# Fitting a nanobody to a prolyl isomerase

A tryptophan sits in a helix of the target, a peptidyl-prolyl cis-trans isomerase, among hydrophobic side chains that form a pocket bordered by strands and loops. The structures and binding effects described here, however plausible, are computed rather than measured.

Target sequence: MTNERTKPEFDAPQGPAPSDLVIRDIEVGDGAEAKPGDTVTVHYAGVEYESGEEFDSSWGRGESIQFPLRGLIQGWQDGIPGMKVGGRRELVIPPHLAYGPAGGHFLGGKTLIFIIDLLAVG

Starting nanobody: EVQLVESGGGLVQPGGSLTLSCAASGSILRIYSMAWYRQAPGKKRELVAGIQPSGGTSYMDSVKGRFTISRDNAKNSVYLQMNSLRAEDTAVYYCAARHPVRPGPEYWGQGTLVTVSS

Folding the sequences together gives this model.
Amino acid sequence: MTNERTKPEFDAPQGPAPSDLVIRDIEVGDGAEAKPGDTVTVHYAGVEYESGEEFDSSWGRGESIQFPLRGLIQGWQDGIPGMKVGGRRELVIPPHLAYGPAGGHFLGGKTLIFIIDLLAVG
Amino acid sequence: EVQLVESGGGLVQPGGSLTLSCAASGSILRIYSMAWYRQAPGKKRELVAGIQPSGGTSYMDSVKGRFTISRDNAKNSVYLQMNSLRAEDTAVYYCAARHPVRPGPEYWGQGTLVTVSS
Repeated sequence: MTNERTKPEFDAPQGPAPSDLVIRDIEVGDGAEAKPGDTVTVHYAGVEYESGEEFDSSWGRGESIQFPLRGLIQGWQDGIPGMKVGGRRELVIPPHLAYGPAGGHFLGGKTLIFIIDLLAVG
Repeated sequence: EVQLVESGGGLVQPGGSLTLSCAASGSILRIYSMAWYRQAPGKKRELVAGIQPSGGTSYMDSVKGRFTISRDNAKNSVYLQMNSLRAEDTAVYYCAARHPVRPGPEYWGQGTLVTVSS
């Protein structure tokens, strides 16, 4: 984490939630590129699409996370490869690529928006 | 590494109350989503209540207004206050911890039995 980066602000979403993963680069990095299955170190923030309410953030904890991609929700596995270290990417993730249908998980049935900063690969 | 230990289960009459406790090893409540699940005999495990690191809570419909999930970060513990208990609430209750970006819980307690019977 650099001293110049801060927790992202989310735009208010408009219209119906997308049916598939939507990927948008907010900033393209110039470092190592994440590949499918890589271990990544990220900061992130996540909000519910419909309500705009934050459900989690690594920024508030002051601590990035590190995981192999294959251990994370499918939307991250599909949406993070191609990011370069130093980049910031928005993912709009429908329920089938996040936490599944309502009733099975706390966020089941929810479309989620994540903004992810890639800090390291490997 | 993370251990979760439930307590507070028992036999109670309909309309009664119980408080379940889940003590966690380590300081995980700042990072992990915590939840109570339950499983009645012959039924699938179902999510009852959850509390996020941010403090946000949610409840399954049938327990709203009757159950309250809370946490005490100093004691590294999560609680489920269960009021107005009904026979349908009879189940083994499990505490679970999940990193928010993972698809499911990583850590589970052993379970504590709640029996609601006259």

Numbering runs sequentially along each chain, without an antibody scheme. Each candidate mutates the working design, meaning the best binder so far. Target residues are marked as such; all others belong to the binder, whose binding loops are CDR1, CDR2 and CDR3.

## The pocket and its aromatic rim

Problem: Where does Q52A+R98S land relative to the starting design?

Solution: Far above it in predicted binding, and it becomes the working design. In CDR2, A52 keeps glutamine's contact with target F106 and adds target F55. In CDR3, S98 gives up a hydrogen bond to target H105, while Y37 and S54 gain bonds to the target backbone. Smaller side chains may allow closer seating, though neither mutation is tested alone.

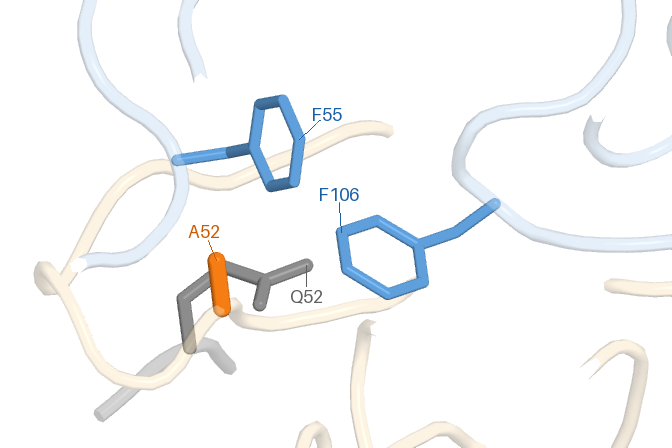
Q52A beside target F55 and F106, with the old side chain gray, the new one orange and target residues blue. The close-ups each come from a single predicted structure, whose polar contacts are dashed; only those that persist from model to model count as bonds in the text.

Problem: Weaker or stronger: the binder with V101P+R102Y+P103R?

Solution: Weaker, as modelled. In CDR3, P101 reaches target F114, Y102 adds target P68, and R103 bonds to the target backbone. However, Y37 loses its bond to target G104 and S54 leaves target F55, suggesting that gains in the pocket cost contacts elsewhere.

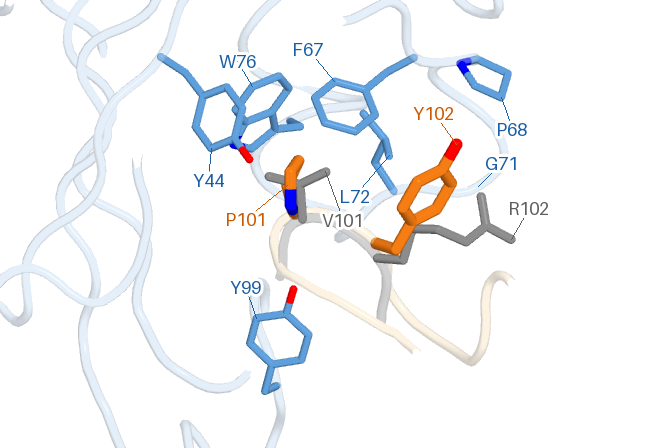
V101P+R102Y among target F67, L72 and W76.

Problem: Does M34V+S54T+S58D improve affinity?

Solution: No, predicted affinity is steady, and the working design stays. T54 spreads across target E54, F55 and D56, and D58 forms a salt bridge with target K110. Lost contacts, including V101 with target F67, may offset this. Position 34 makes no lasting contact.

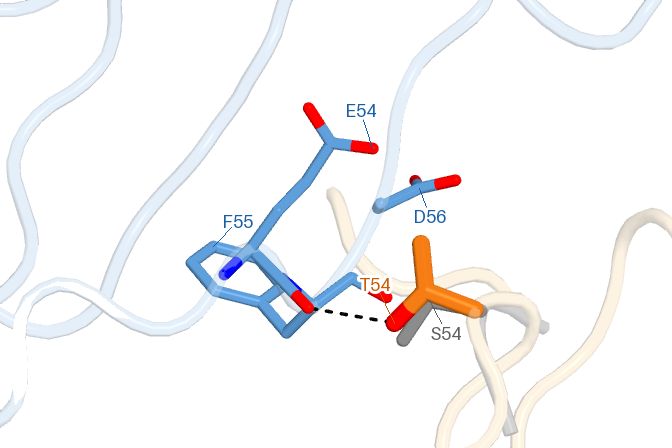
S54T beside target E54, F55 and D56.

## CDR2 and the flanking loops

Problem: With R30M+G50R+R102K, is binding tightened or loosened?

Solution: Greatly loosened, by the look of the prediction. Previously R30 met target R61, G50 grazed target F106, and R102 lay against target F67 and G71. The candidate cannot be placed reliably, so its contacts are unknown.

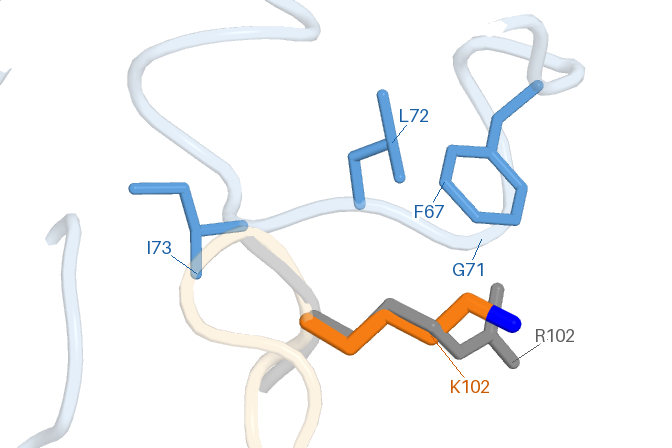
R102K with target F67, G71, L72 and I73.

Problem: What happens to binding when the binder carries R30W+G50W+R102V?

Solution: It is predicted to deteriorate sharply. The same positions change, again leaving no dependable binding arrangement. Both candidates replace glycine with a large residue, so crowding near target F106 is one possible cause.

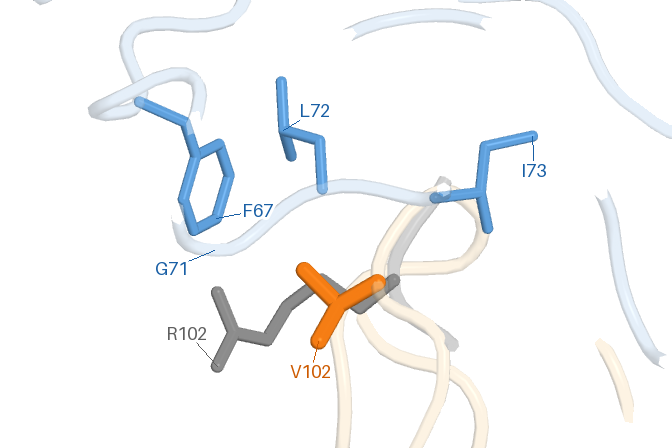
R102V with target F67, G71, L72 and I73.

Problem: Where does R30V+P53M+S58M land relative to the working design?

Solution: Below it, by prediction. V30 mostly withdraws from target R61, which M53 now reaches, and M58 stays against target F106. S54 loses its hydrogen bonds to target F55, perhaps because P53 helps shape CDR2.

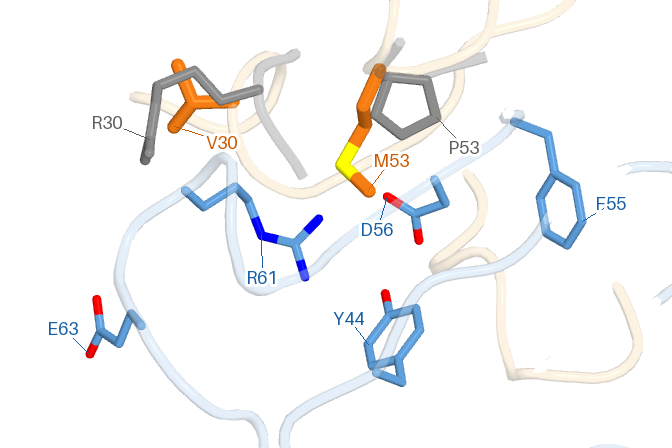
P53M+R30V near target F55, D56 and R61.

Problem: Weaker or stronger: the binder with S54T+S58D+H99R?

Solution: Stronger, as computed, and all three mutations carry forward. T54 again lies along target E54 to D56, and D58 trades target F106 for the salt bridge with target K110. R99 abandons histidine's contacts with target Y44, I65 and F67. Comparison with M34V+S54T+S58D points toward H99R, but the contacts do not explain the gain.

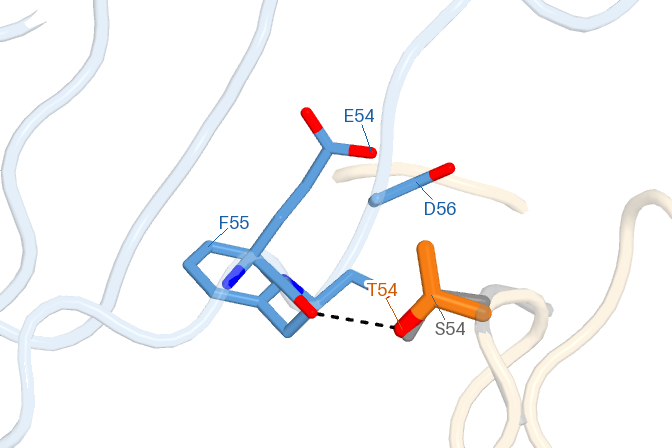
S54T alongside target E54, F55 and D56.

Problem: Does I31F+G50Y+T54K improve affinity?

Solution: No, expected affinity drops steeply. I31 rested against target R61 and T54 bonded to the target backbone, but the candidate has no trustworthy placement for comparison. Bulk at position 50 is again a suspect.

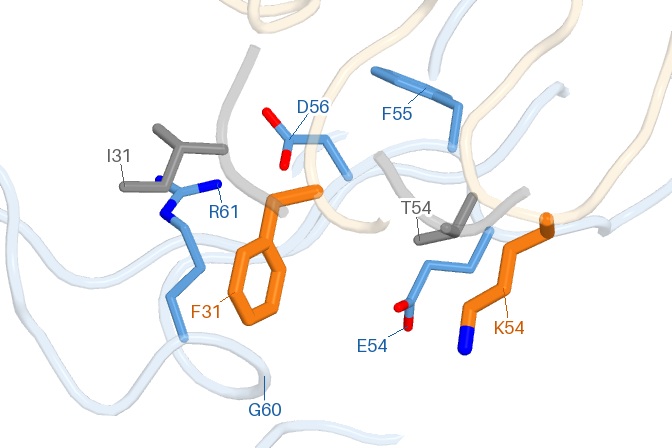
T54K+I31F with target E54, F55, D56 and R61.

## The CDR3 tip and its surroundings

Problem: With I28S+G56V+R102Y, is binding tightened or loosened?

Solution: Much tightened in the prediction, making this the working design. Y102 lies against target F67, G71 and L72, where arginine had only glancing contacts. V56 reaches target E53, while position 28 stays off the interface. The ring plausibly suits this nonpolar patch, although R102Y also appeared in a losing candidate and cannot take sole credit.

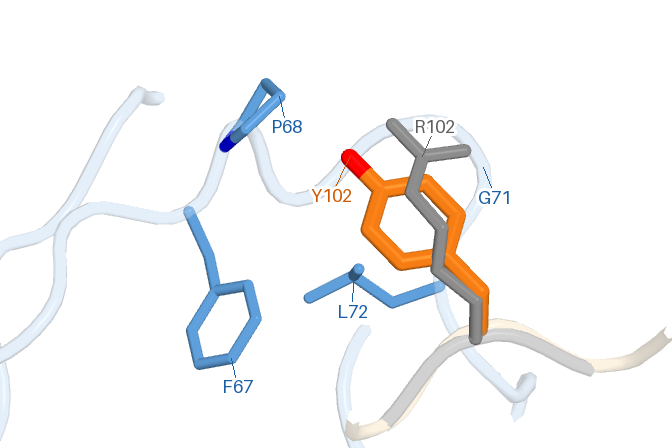
R102Y beside target F67, P68, G71 and L72.

Problem: What happens to binding with M34V+V101P?

Solution: It is expected to stay level, so neither mutation is kept. Proline preserves valine's contacts with target F67, L72 and W76 and the backbone bond to target I73, but loses target Y44. It seems to fill the pocket comparably. V34 remains out of contact.

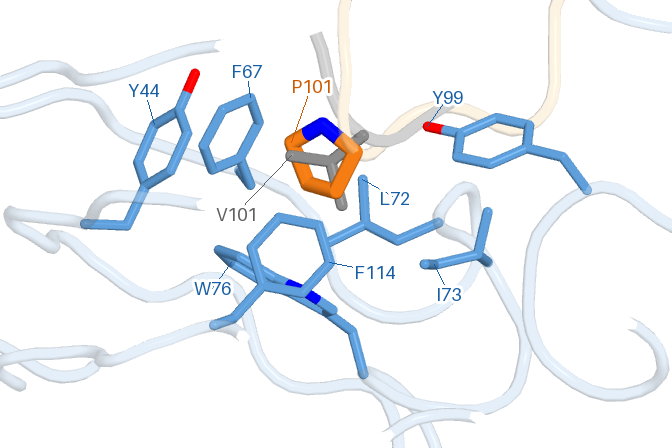
V101P among target Y44, F67, I73 and W76.

Problem: Where does S33A+V101P+P103R land relative to the working design?

Solution: On par in predicted binding, and it is not adopted. In CDR1, A33 eases away from target F106. P101 reaches target F114, and position 103 shifts from target L72 to target I73. These small exchanges may cancel.

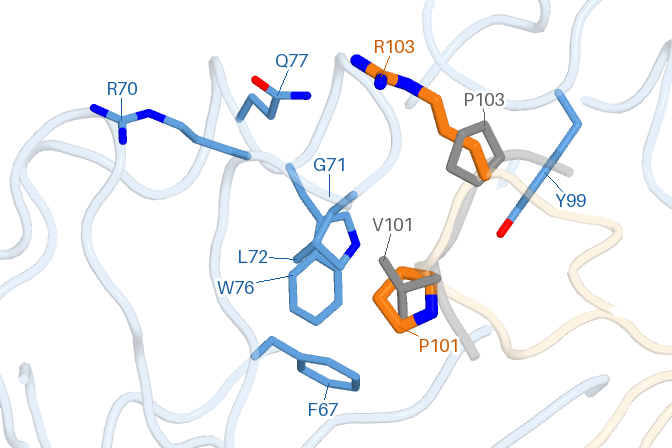
V101P+P103R near target F67, L72 and W76.

Problem: Weaker or stronger: the binder with R30S+V101P+G104L?

Solution: Weaker, as modelled. S30 removes a positive charge near target R61 but also the contact with it, and L104 loses glycine's faint touch on target H105. P101 still occupies the pocket and was tolerated before, so suspicion falls on its companions.

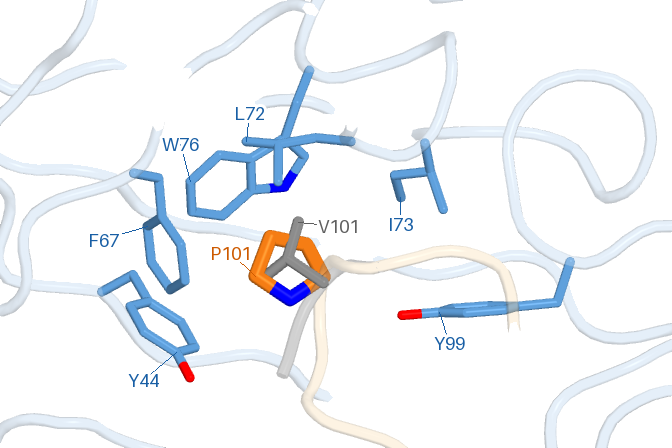
V101P with target F67, L72, I73 and W76.

Problem: Does A52F+T54K+P100I improve affinity?

Solution: No, computed affinity drops sharply. F52 adds target L107, and I100 moves from target F67 to target F55 and D56. K54 swaps backbone bonds for a salt bridge with target E54 but approaches the like-charged target K7. The Y37 bond and D58 salt bridge vanish, suggesting that added bulk unseats this face.

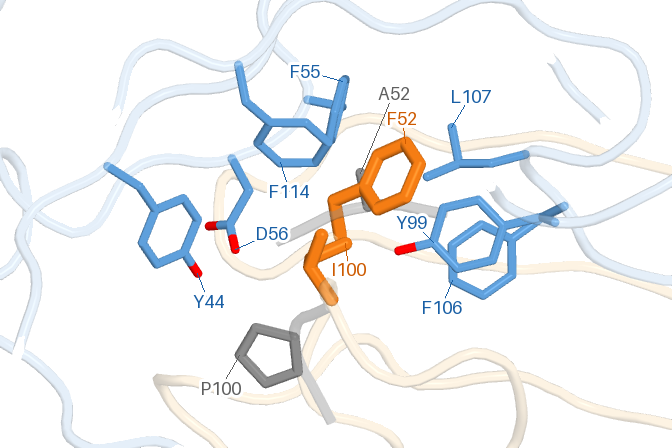
P100I+A52F among target F55, D56, F106 and L107.

Problem: With Y102I+P103E, is binding tightened or loosened?

Solution: Greatly loosened, going by the prediction. Of tyrosine's partners, I102 keeps only target L72, which E103 no longer holds. V101 also loses target Y44 and I73. A smaller side chain followed by a carboxylate probably covers this nonpolar edge poorly.

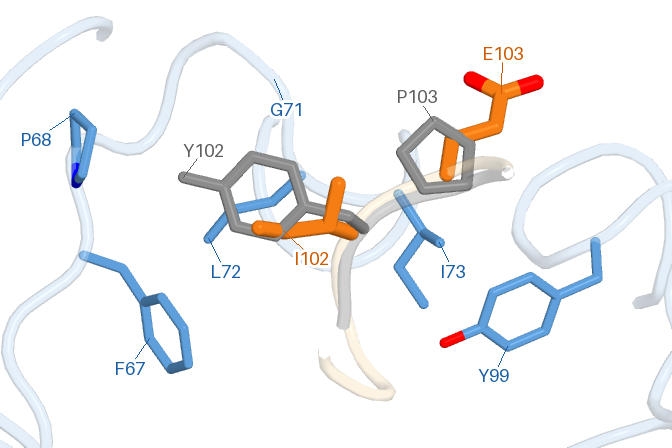
Y102I+P103E beside target F67, G71, L72 and I73.

## The face opposite target H105 and F106

Problem: What happens to binding with S33A+I51V+P105V?

Solution: It is predicted to deteriorate. A33 retreats from target F106, position 51 still only skims that ring, and V105 loses a slight touch on target H105. V101 slips from target L72 and I73, so P105 may support the shape of CDR3.

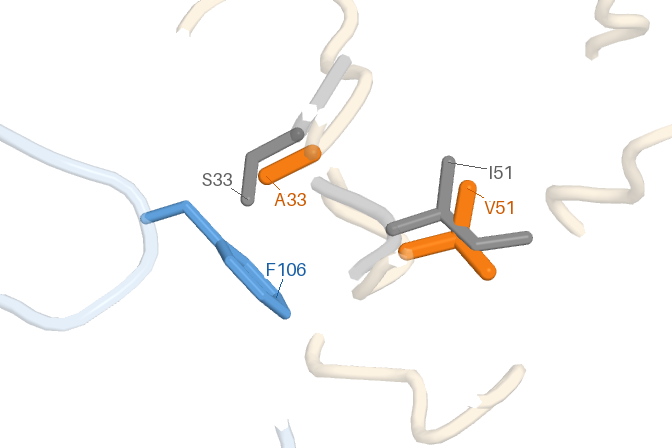
S33A+I51V beside target F106.

Problem: Where does S98L+V101P+Y102K land relative to the working design?

Solution: Below it, as computed. L98 meets target H105 more fully and P101 adds target F114, but K102 loses tyrosine's contacts with target G71 and L72. R30 also leaves target R61. These losses may outweigh the gains.

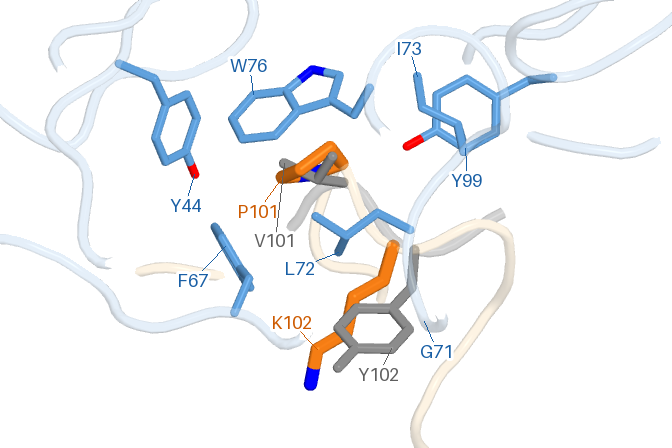
V101P+Y102K among target F67, G71, L72 and W76.

Problem: Weaker or stronger: the binder with G50I+P105S?

Solution: Far weaker, by prediction. G50 and P105 only brushed target F106 and H105 respectively, yet the candidate finds no credible bound position. Every replacement of G50 shares this result, suggesting there is little room there.

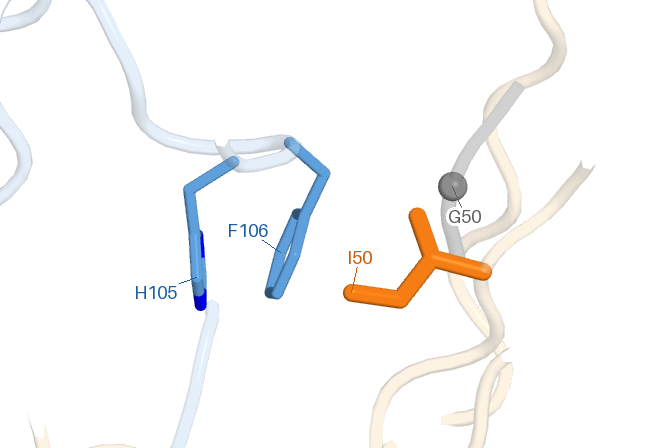
G50I with target H105 and F106.

Problem: Does S33E+T54M+P103W improve affinity?

Solution: No, predicted affinity falls a long way. E33 bonds to target H105 but brings negative charge near target D56. M54 loses threonine's bonds to the target backbone, and W103 leaves target L72 for target G71 and Y99. Repulsion and lost anchoring may both contribute.

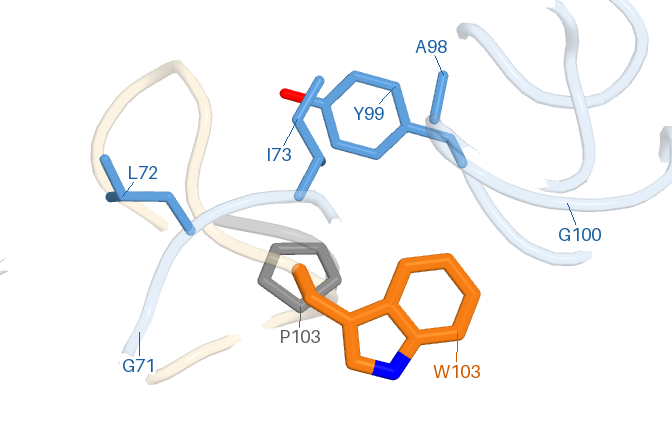
P103W near target G71, L72 and Y99.

## The whole interface

The best design overall carries I28S+Q52A+S54T+G56V+S58D+R98S+H99R+R102Y and is predicted to bind far better than the start.

Final nanobody: EVQLVESGGGLVQPGGSLTLSCAASGSSLRIYSMAWYRQAPGKKRELVAGIAPTGVTDYMDSVKGRFTISRDNAKNSVYLQMNSLRAEDTAVYYCAASRPVYPGPEYWGQGTLVTVSS

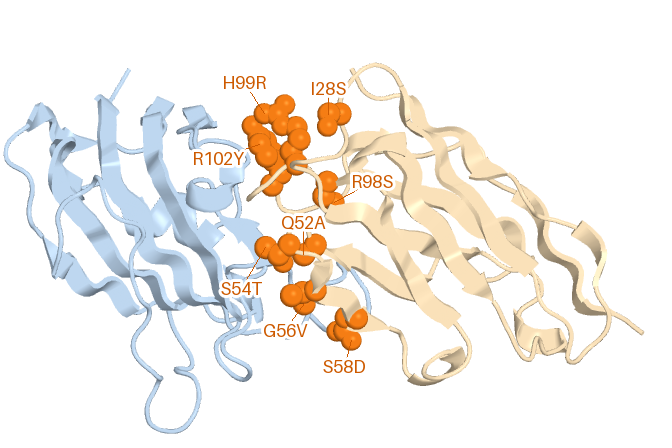
The final complex, with the target pale blue, the binder pale orange and side chains that differ from the start as orange spheres.

The predictions favor a compact hydrophobic residue at binder position 101, valine or proline, against target F67, L72 and W76, with its backbone bonded to target I73. Beside it they favor tyrosine at 102, with prolines retained at 100 and 103.

Around target F55, H105 and F106, they favor small residues: G50, A52 and S98. T54 and framework Y37 supply hydrogen bonds to the target backbone, V56 meets target E53, D58 pairs with target K110, and R30 and I31 cover target R61.

They disfavor bulk at 50 or 52, long side chains at 54, acidic residues at 33 or 103, and replacing R30 or Y102. Because every mutation comes with others, each of these preferences remains an inference.